# Fitting a nanobody to a DUF4440 protein

How do you cover a surface where greasy side chains lie among charged ones? Burying hydrocarbon pays, but stripping water from a charge costs energy unless a partner replaces it. That is the problem posed by our target, a DUF4440 domain-containing protein from Sphingomonadales. Every structure and binding verdict here is computed, and none is measured.

The target sequence: MLAEDVVIFESGGVERGRAEYASHHLEADAAFTAAVTRKLVSRTDRMQGDMAWVMSVETVSGTYRTRVINSRLIETVILRRMKGQWRIMHIHWSSATING

The starting nanobody: QVQLVESGGGLVQPGGSLRLSCAASGFFAFIMNVAWFRQAPGKEREGVSWLFVLLGSTTYVDSVKDRFTISRHNANNTVYLQMNMLKPEDTAIYYCAAGISFLYLYQDHNYTYWGQGTQVTVSS

Predicted complex (target, then binder):
Amino acid sequence: MLAEDVVIFESGGVERGRAEYASHHLEADAAFTAAVTRKLVSRTDRMQGDMAWVMSVETVSGTYRTRVINSRLIETVILRRMKGQWRIMHIHWSSATING
Amino acid sequence: QVQLVESGGGLVQPGGSLRLSCAASGFFAFIMNVAWFRQAPGKEREGVSWLFVLLGSTTYVDSVKDRFTISRHNANNTVYLQMNMLKPEDTAIYYCAAGISFLYLYQDHNYTYWGQGTQVTVSS
């Protein structure tokens, strides 16, 4: 679950706090996720004390509306354990087109 | 690696209740979307209930709203599906699935990790 004070980076944008993230992403498009296939390429996690970080590489492919999607998605997630629960403190997403 | 194991299926009379469990091993169980899917004989697999990790939100297919509740136990990496007021049409193999994306994933082809399934039979 996102921390109240989470910071999210995506494509040069910054969102601060759970409420700002929710206002931009609650409308995650069911049509988009139905139109694309996501495949995990790699995921690495590390944990030290009450901190953890997860680094992921995925591919995303398909056609959404009129856009052809063929991309590598890179993600870093920072988590902190607070009162026995892991909370997401930071996410960074970036992508690049796969040229083959 | 994430492994998912369902349990709690069985035979129950109409109107009865069952609680399905999905036990997950591995760190990713805390940070993945989890969903229940079901497949009745001769039918396509369909989504039943979703737990979305980023906002902690839940949703349900219309046919089970107000009867089924998805929840997560904080301490043991277990997701539950409480099924109440069961009907013969709820008879199916129930699958727990986990998705590697933080987006709202509804369709089964976007879920990466799957349990083996647990049979639920509702018969008069």

Numbering runs sequentially along each chain, without an antibody scheme. Each design modifies the best design so far and is compared with it.

## Design 1

We begin with tyrosine in place of the binder's Phe27, leucine in place of Val53 and methionine in place of Asn110, one in each CDR loop. The starting nanobody has no reliable placement on the target, so their original contacts are unknown.

Predicted affinity decreases. The variant cannot be placed reliably either, which leaves the cause open, and we keep the start.

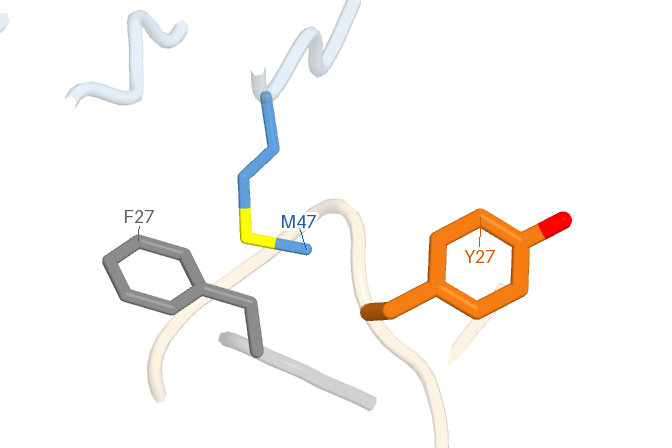
Tyrosine in place of Phe27 near the target's Met47, with the old binder laid onto the new pose; close-ups show old side chains gray, new ones orange and target residues blue. In every panel, a dashed line is a polar contact in that particular model; the description keeps to bonds found in a majority of the models.

## Design 2

Next come serine in place of Leu55 in CDR2, and methionine in place of Ile100 and leucine in place of Asn110 in CDR3, all without known partners.

This design is less likely to bind, by the model. Its position remains uncertain, so contacts offer no explanation, and we discard it.

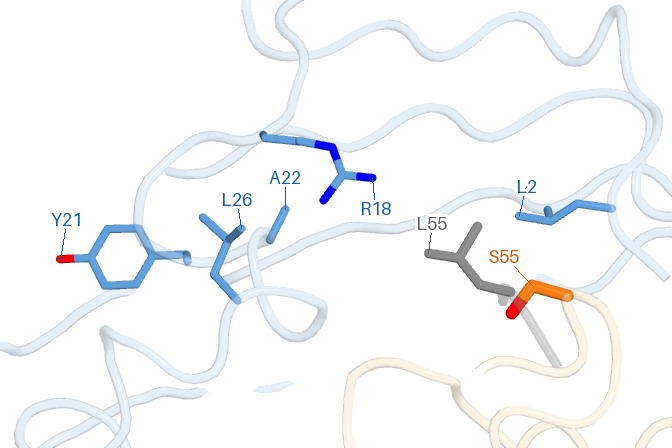
Serine in place of Leu55, with the target's Leu2, Arg18, Tyr21, Ala22 and Leu26.

## Design 3

Glutamate in place of Gln107 adds a negative charge to CDR3, where contacts are still undefined.

The substitution is expected to reduce affinity and is dropped. Without a trustworthy pose, we cannot say what the charge meets.

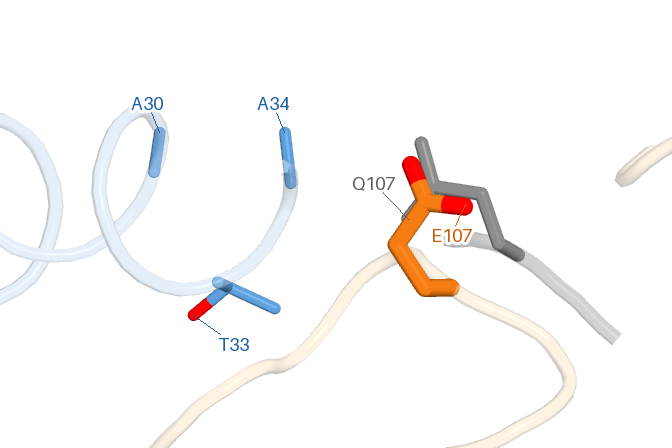
Glutamate in place of Gln107, with the target's Ala30, Thr33 and Ala34.

## Design 4

Now CDR3 takes arginine in place of Leu103, glycine in place of Leu105 and aspartate in place of Asn110, none of which has an established contact.

The modelled interface improves, and we carry all three forward. A credible pose appears, with Arg103 forming a salt bridge to the target's Glu10 and lying against its Trp93. Gly105 grazes the target's Thr33, and Asp110 its Thr33 and Arg38. Arginine plausibly suits an acid beside an aromatic ring, though its contribution is not isolated.

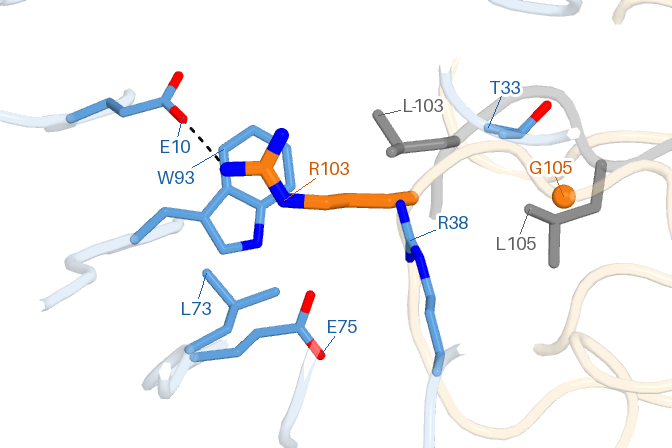
Arginine in place of Leu103 and glycine in place of Leu105, with target residues including Glu10, Thr33 and Trp93.

## Design 5

Here we put lysine in place of Ile100, which touches the target's Leu40 and Arg43, and asparagine in place of Ser101, which hydrogen-bonds to its Arg38.

Predicted affinity is essentially unchanged, and neither is kept. Lys100 preserves both contacts and adds a backbone hydrogen bond to Arg43, while Asn101 switches to the target's Glu58. Lysine's hydrocarbon stem may stand in for isoleucine.

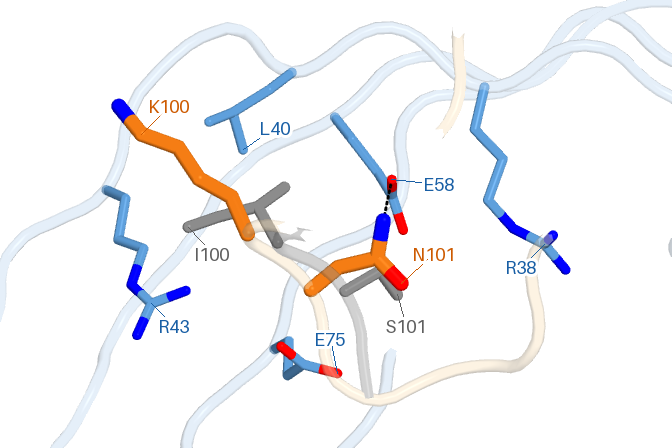
Lysine in place of Ile100 and asparagine in place of Ser101, with the target's Arg38, Leu40, Arg43, Glu58 and Glu75.

## Design 6

Phenylalanine in place of Tyr106 removes the hydroxyl from a CDR3 ring resting on the target's Ala30.

The modelled interface holds steady, so tyrosine stays. The new ring also meets Ala30, suggesting that the hydroxyl contributes little.

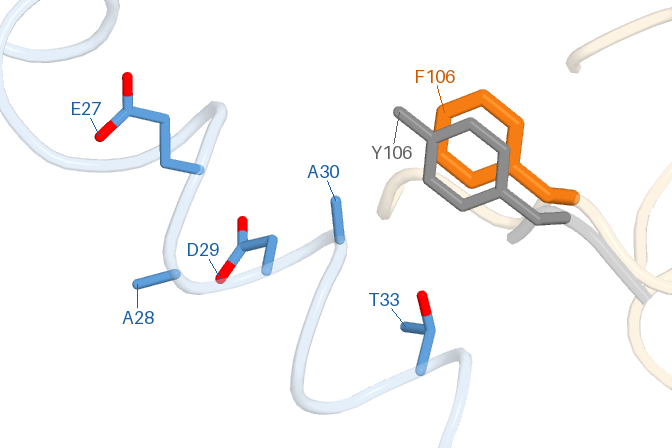
Phenylalanine in place of Tyr106, with the target's Glu27, Ala28, Asp29, Ala30 and Thr33.

## Design 7

Late in CDR3, we try tyrosine in place of Thr112, which has no lasting contact with the target.

Predicted affinity increases, making this the best design so far. Tyr112 reaches the target's Leu40, and the binder's Phe27 picks up its Ala52. The longer aromatic side chain probably covers hydrophobic surface beyond threonine's reach.

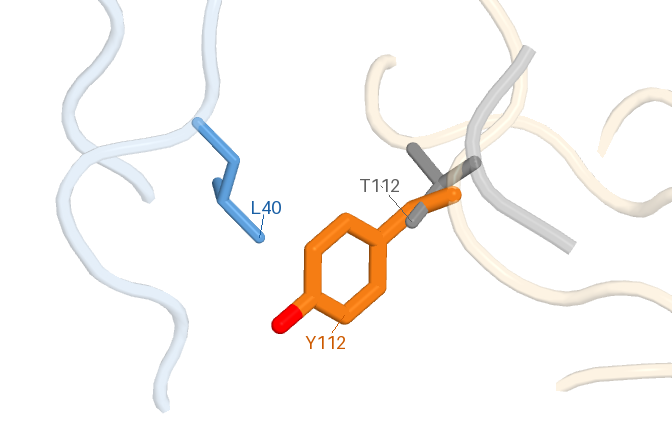
Tyrosine in place of Thr112, with the target's Leu40.

## Design 8

In CDR1, Ile31 sits against the target's Leu79 and Trp86. We try leucine in place of it.

The design is about equally likely to bind, by the model, and isoleucine remains. Leu31 keeps Trp86 but trades Leu79 for the target's Leu2, while CDR2 loses backbone hydrogen bonds to the target's first residues. Gains and losses may cancel.

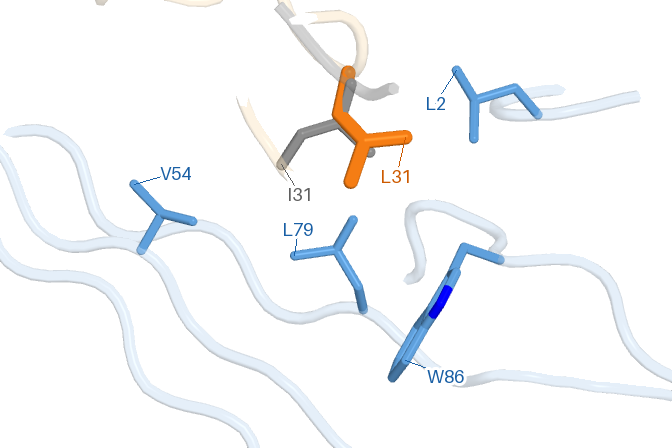
Leucine in place of Ile31, with the target's Leu2, Val54, Leu79 and Trp86.

## Design 9

Two CDR3 side chains shrink: valine in place of Ile100, now touching the target's Leu40, and serine in place of His109, which touches its Thr37.

The pair is expected to enhance affinity, and both are kept. Val100 meets Leu40 and Arg43, while Ser109 merely brushes that target strand. The binder's Gln107 gains a hydrogen bond to the target's Val36 backbone, and Tyr112 one to its Glu58. Smaller side chains may let the loop settle.

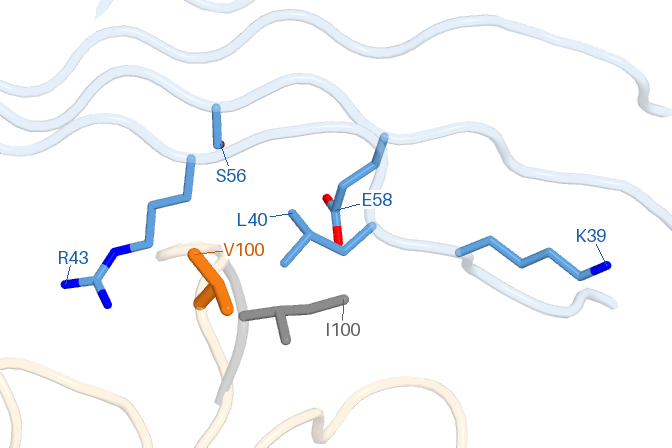
Valine in place of Ile100, with the target's Lys39, Leu40, Arg43, Ser56 and Glu58.

## Design 10

The binder's Phe102 lies against the target's Val54, Glu75, Val77 and Ile88, with a backbone hydrogen bond to Glu75. We try leucine in place of it, plus aspartate in place of the lightly touching Ser109.

The modelled interface deteriorates, and both are dropped. Leu102 retains the hydrogen bond but exchanges Val54 for the target's Ile91. Asp109 meets the target's Thr37, and neighbouring Asp110 loses a salt bridge to its Arg38. Either the missing ring or the adjacent negative charges could be responsible.

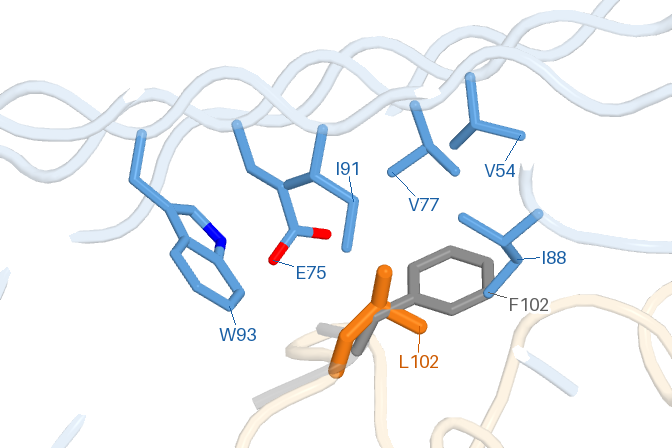
Leucine in place of Phe102, with target residues including Val54, Glu75, Val77 and Ile88.

## Design 11

We put isoleucine in place of Leu54, histidine in place of Ser57 and methionine in place of Tyr112. In CDR2, Leu54 touches the target's Leu2, Tyr21 and Trp93, while Ser57 has no steady partner. Tyr112 contacts the target's Lys39, Leu40 and Glu58.

Predicted affinity decreases sharply, so none survives. Ile54 keeps leucine's partners, His57 finds the target's Leu26, and Met112 retains only Leu40. Losing tyrosine's ring and hydrogen bond may matter, but the contacts hardly explain so large a fall.

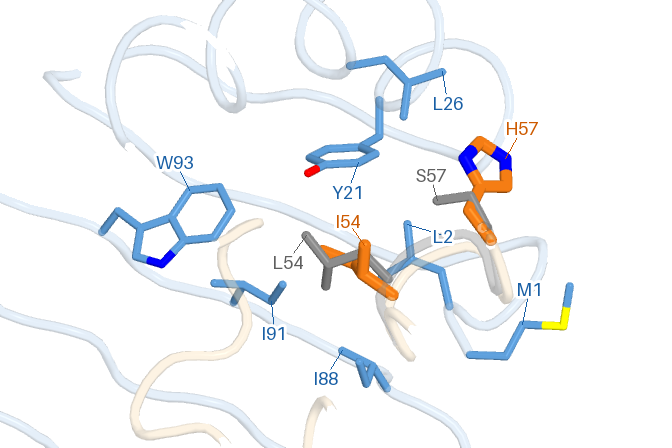
Isoleucine in place of Leu54 and histidine in place of Ser57, with target residues including Leu2, Tyr21, Leu26 and Trp93.

## Design 12

Now take lysine in place of Leu54, threonine in place of Leu55 and isoleucine in place of Ser109. Leu54 and Ser109 sit as before, and Leu55 rests on the target's helix at Arg18, Tyr21 and Ala22.

This design is far less likely to bind, by the model, and is discarded. No dependable pose remains. Putting a charge into leucine's hydrophobic surroundings is a plausible cause, though the other substitutions may contribute.

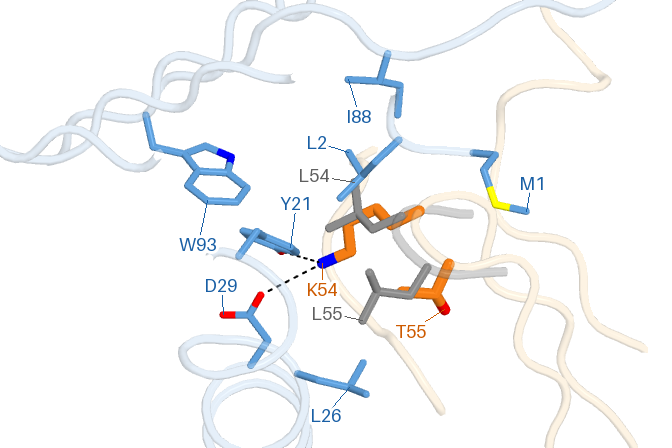
Lysine in place of Leu54 and threonine in place of Leu55, with target residues including Leu2, Tyr21 and Trp93.

## Design 13

CDR1 receives serine in place of Phe30 and phenylalanine in place of Ile31. Both old residues touch the target's Trp86, and Ile31 also its Leu79. With them come glutamate in place of Phe52, which lacks a steady partner, and proline in place of Tyr104, which skims the target's Tyr21 and Arg38.

The modelled interface improves, and all four join the best design so far. Phe31 covers the target's Met1, Leu79 and Trp86. Ser30 and Pro104 touch only lightly, and Glu52 finds no lasting contact. The ring may fit better at 31, or proline may stiffen CDR3; we cannot separate these effects.

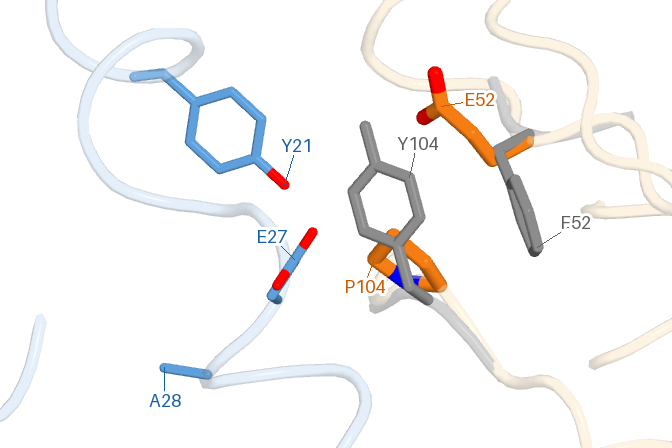
Proline in place of Tyr104 and glutamate in place of Phe52, with the target's Tyr21, Glu27 and Ala28.

## Design 14

Next we try asparagine in place of Leu55, on the target's helix, and isoleucine in place of Phe102, beside its Val54, Val77 and Ile88.

These substitutions are expected to reduce affinity greatly, and we keep neither. Asn55 leaves leucine's partners and just grazes the target's Leu26. Ile102 gains the target's Trp93 but, like leucine earlier, misses Val54. Both changes probably leave hydrophobic surface poorly covered.

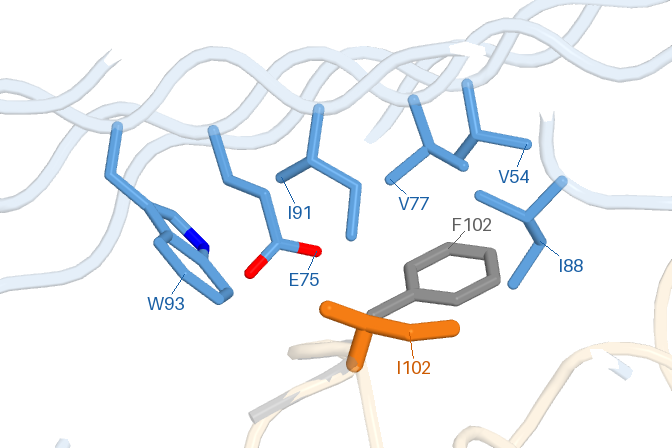
Isoleucine in place of Phe102, with target residues including Val54, Val77, Ile88 and Trp93.

## Design 15

CDR3 takes histidine in place of Phe102 and tryptophan in place of both Pro104 and Ser109. Phe102 occupies its hydrophobic patch, Pro104 makes glancing contacts, and Ser109 now touches the target's Thr37 and hydrogen-bonds to its Arg38 backbone.

The modelled interface deteriorates badly, and all three are dropped. His102 adds a hydrogen bond to the target's Glu75 but loses its Val54 and Ile88. Trp104 and Trp109 hydrogen-bond to the target at Thr33 and Val36, respectively. These polar gains apparently cannot repay lost packing or added bulk.

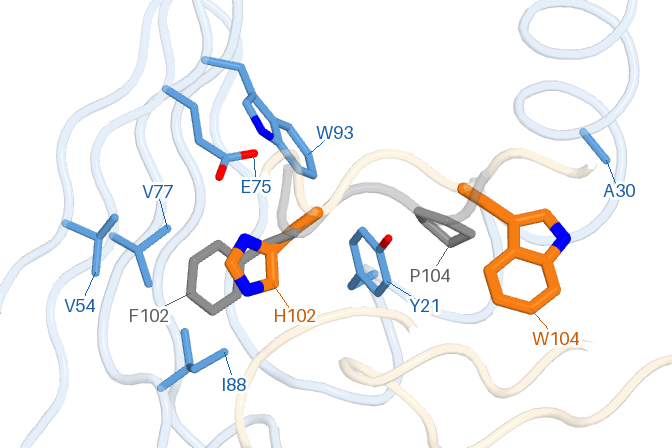
Histidine in place of Phe102 and tryptophan in place of Pro104, with target residues including Tyr21, Val54, Glu75 and Ile88.

## Design 16

We try threonine in place of Phe28, isoleucine in place of Phe31, glycine in place of Gln107 and glutamine in place of Tyr112. On the target, Phe28 covers Asp45, Arg46, Ala52 and Val54; Phe31 covers Met1, Leu79 and Trp86; Gln107 hydrogen-bonds to the Ala34 backbone; and Tyr112 touches Leu40.

Predicted affinity decreases steeply, and the set is rejected. The pose shifts, Thr28, Ile31 and Gly107 lack steady contacts, and Gln112 only skims Leu40. Isoleucine made contacts at 31 earlier, so its detachment probably reflects the combined changes.

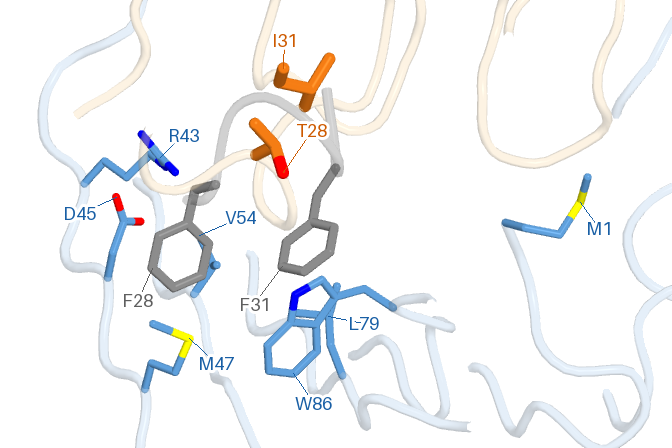
Threonine in place of Phe28 and isoleucine in place of Phe31, with target residues including Met1, Asp45, Val54, Leu79 and Trp86.

## What this target asks for

The best overall is design 13, which combines its own substitutions with those of designs 4, 7 and 9. It has a confident modelled interface and is far more likely to bind than the start, by the model.

Its sequence: QVQLVESGGGLVQPGGSLRLSCAASGFFASFMNVAWFRQAPGKEREGVSWLEVLLGSTTYVDSVKDRFTISRHNANNTVYLQMNMLKPEDTAIYYCAAGVSFRPGYQDSDYYYWGQGTQVTVSS

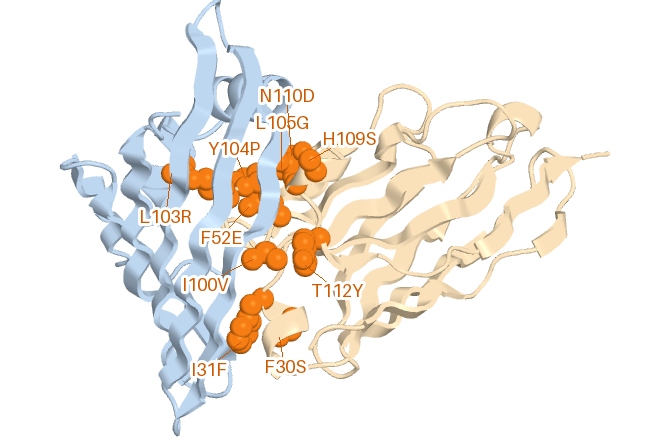
The whole final complex, with the target pale blue, the binder pale orange and side chains that differ from the start as orange spheres.

The predictions favor hydrophobic coverage from all three binder loops. In CDR1, that means rings at 27, 28 and 31, around the target's Met47, Val54 and Trp86. In CDR2, it means leucines at 54 and 55 against the target's Leu2, Trp93 and helix at Tyr21, with backbone hydrogen bonds to its first residues. In CDR3, it means phenylalanine at 102 beside the target's Val77 and Ile88, and tyrosine at 112 on its Leu40, the only isolated improvement.

They also favor paired charges, the binder's Arg103 with the target's Glu10 and its Asp110 with the target's Arg38, alongside compact residues at 100 and 109 and glutamine at 107. Position 106 accepts either tyrosine or phenylalanine. Avoid polar replacements for the CDR2 leucines, smaller side chains at 28, 102 or 112, and bulk at 109, remembering that these warnings rest largely on substitutions made together.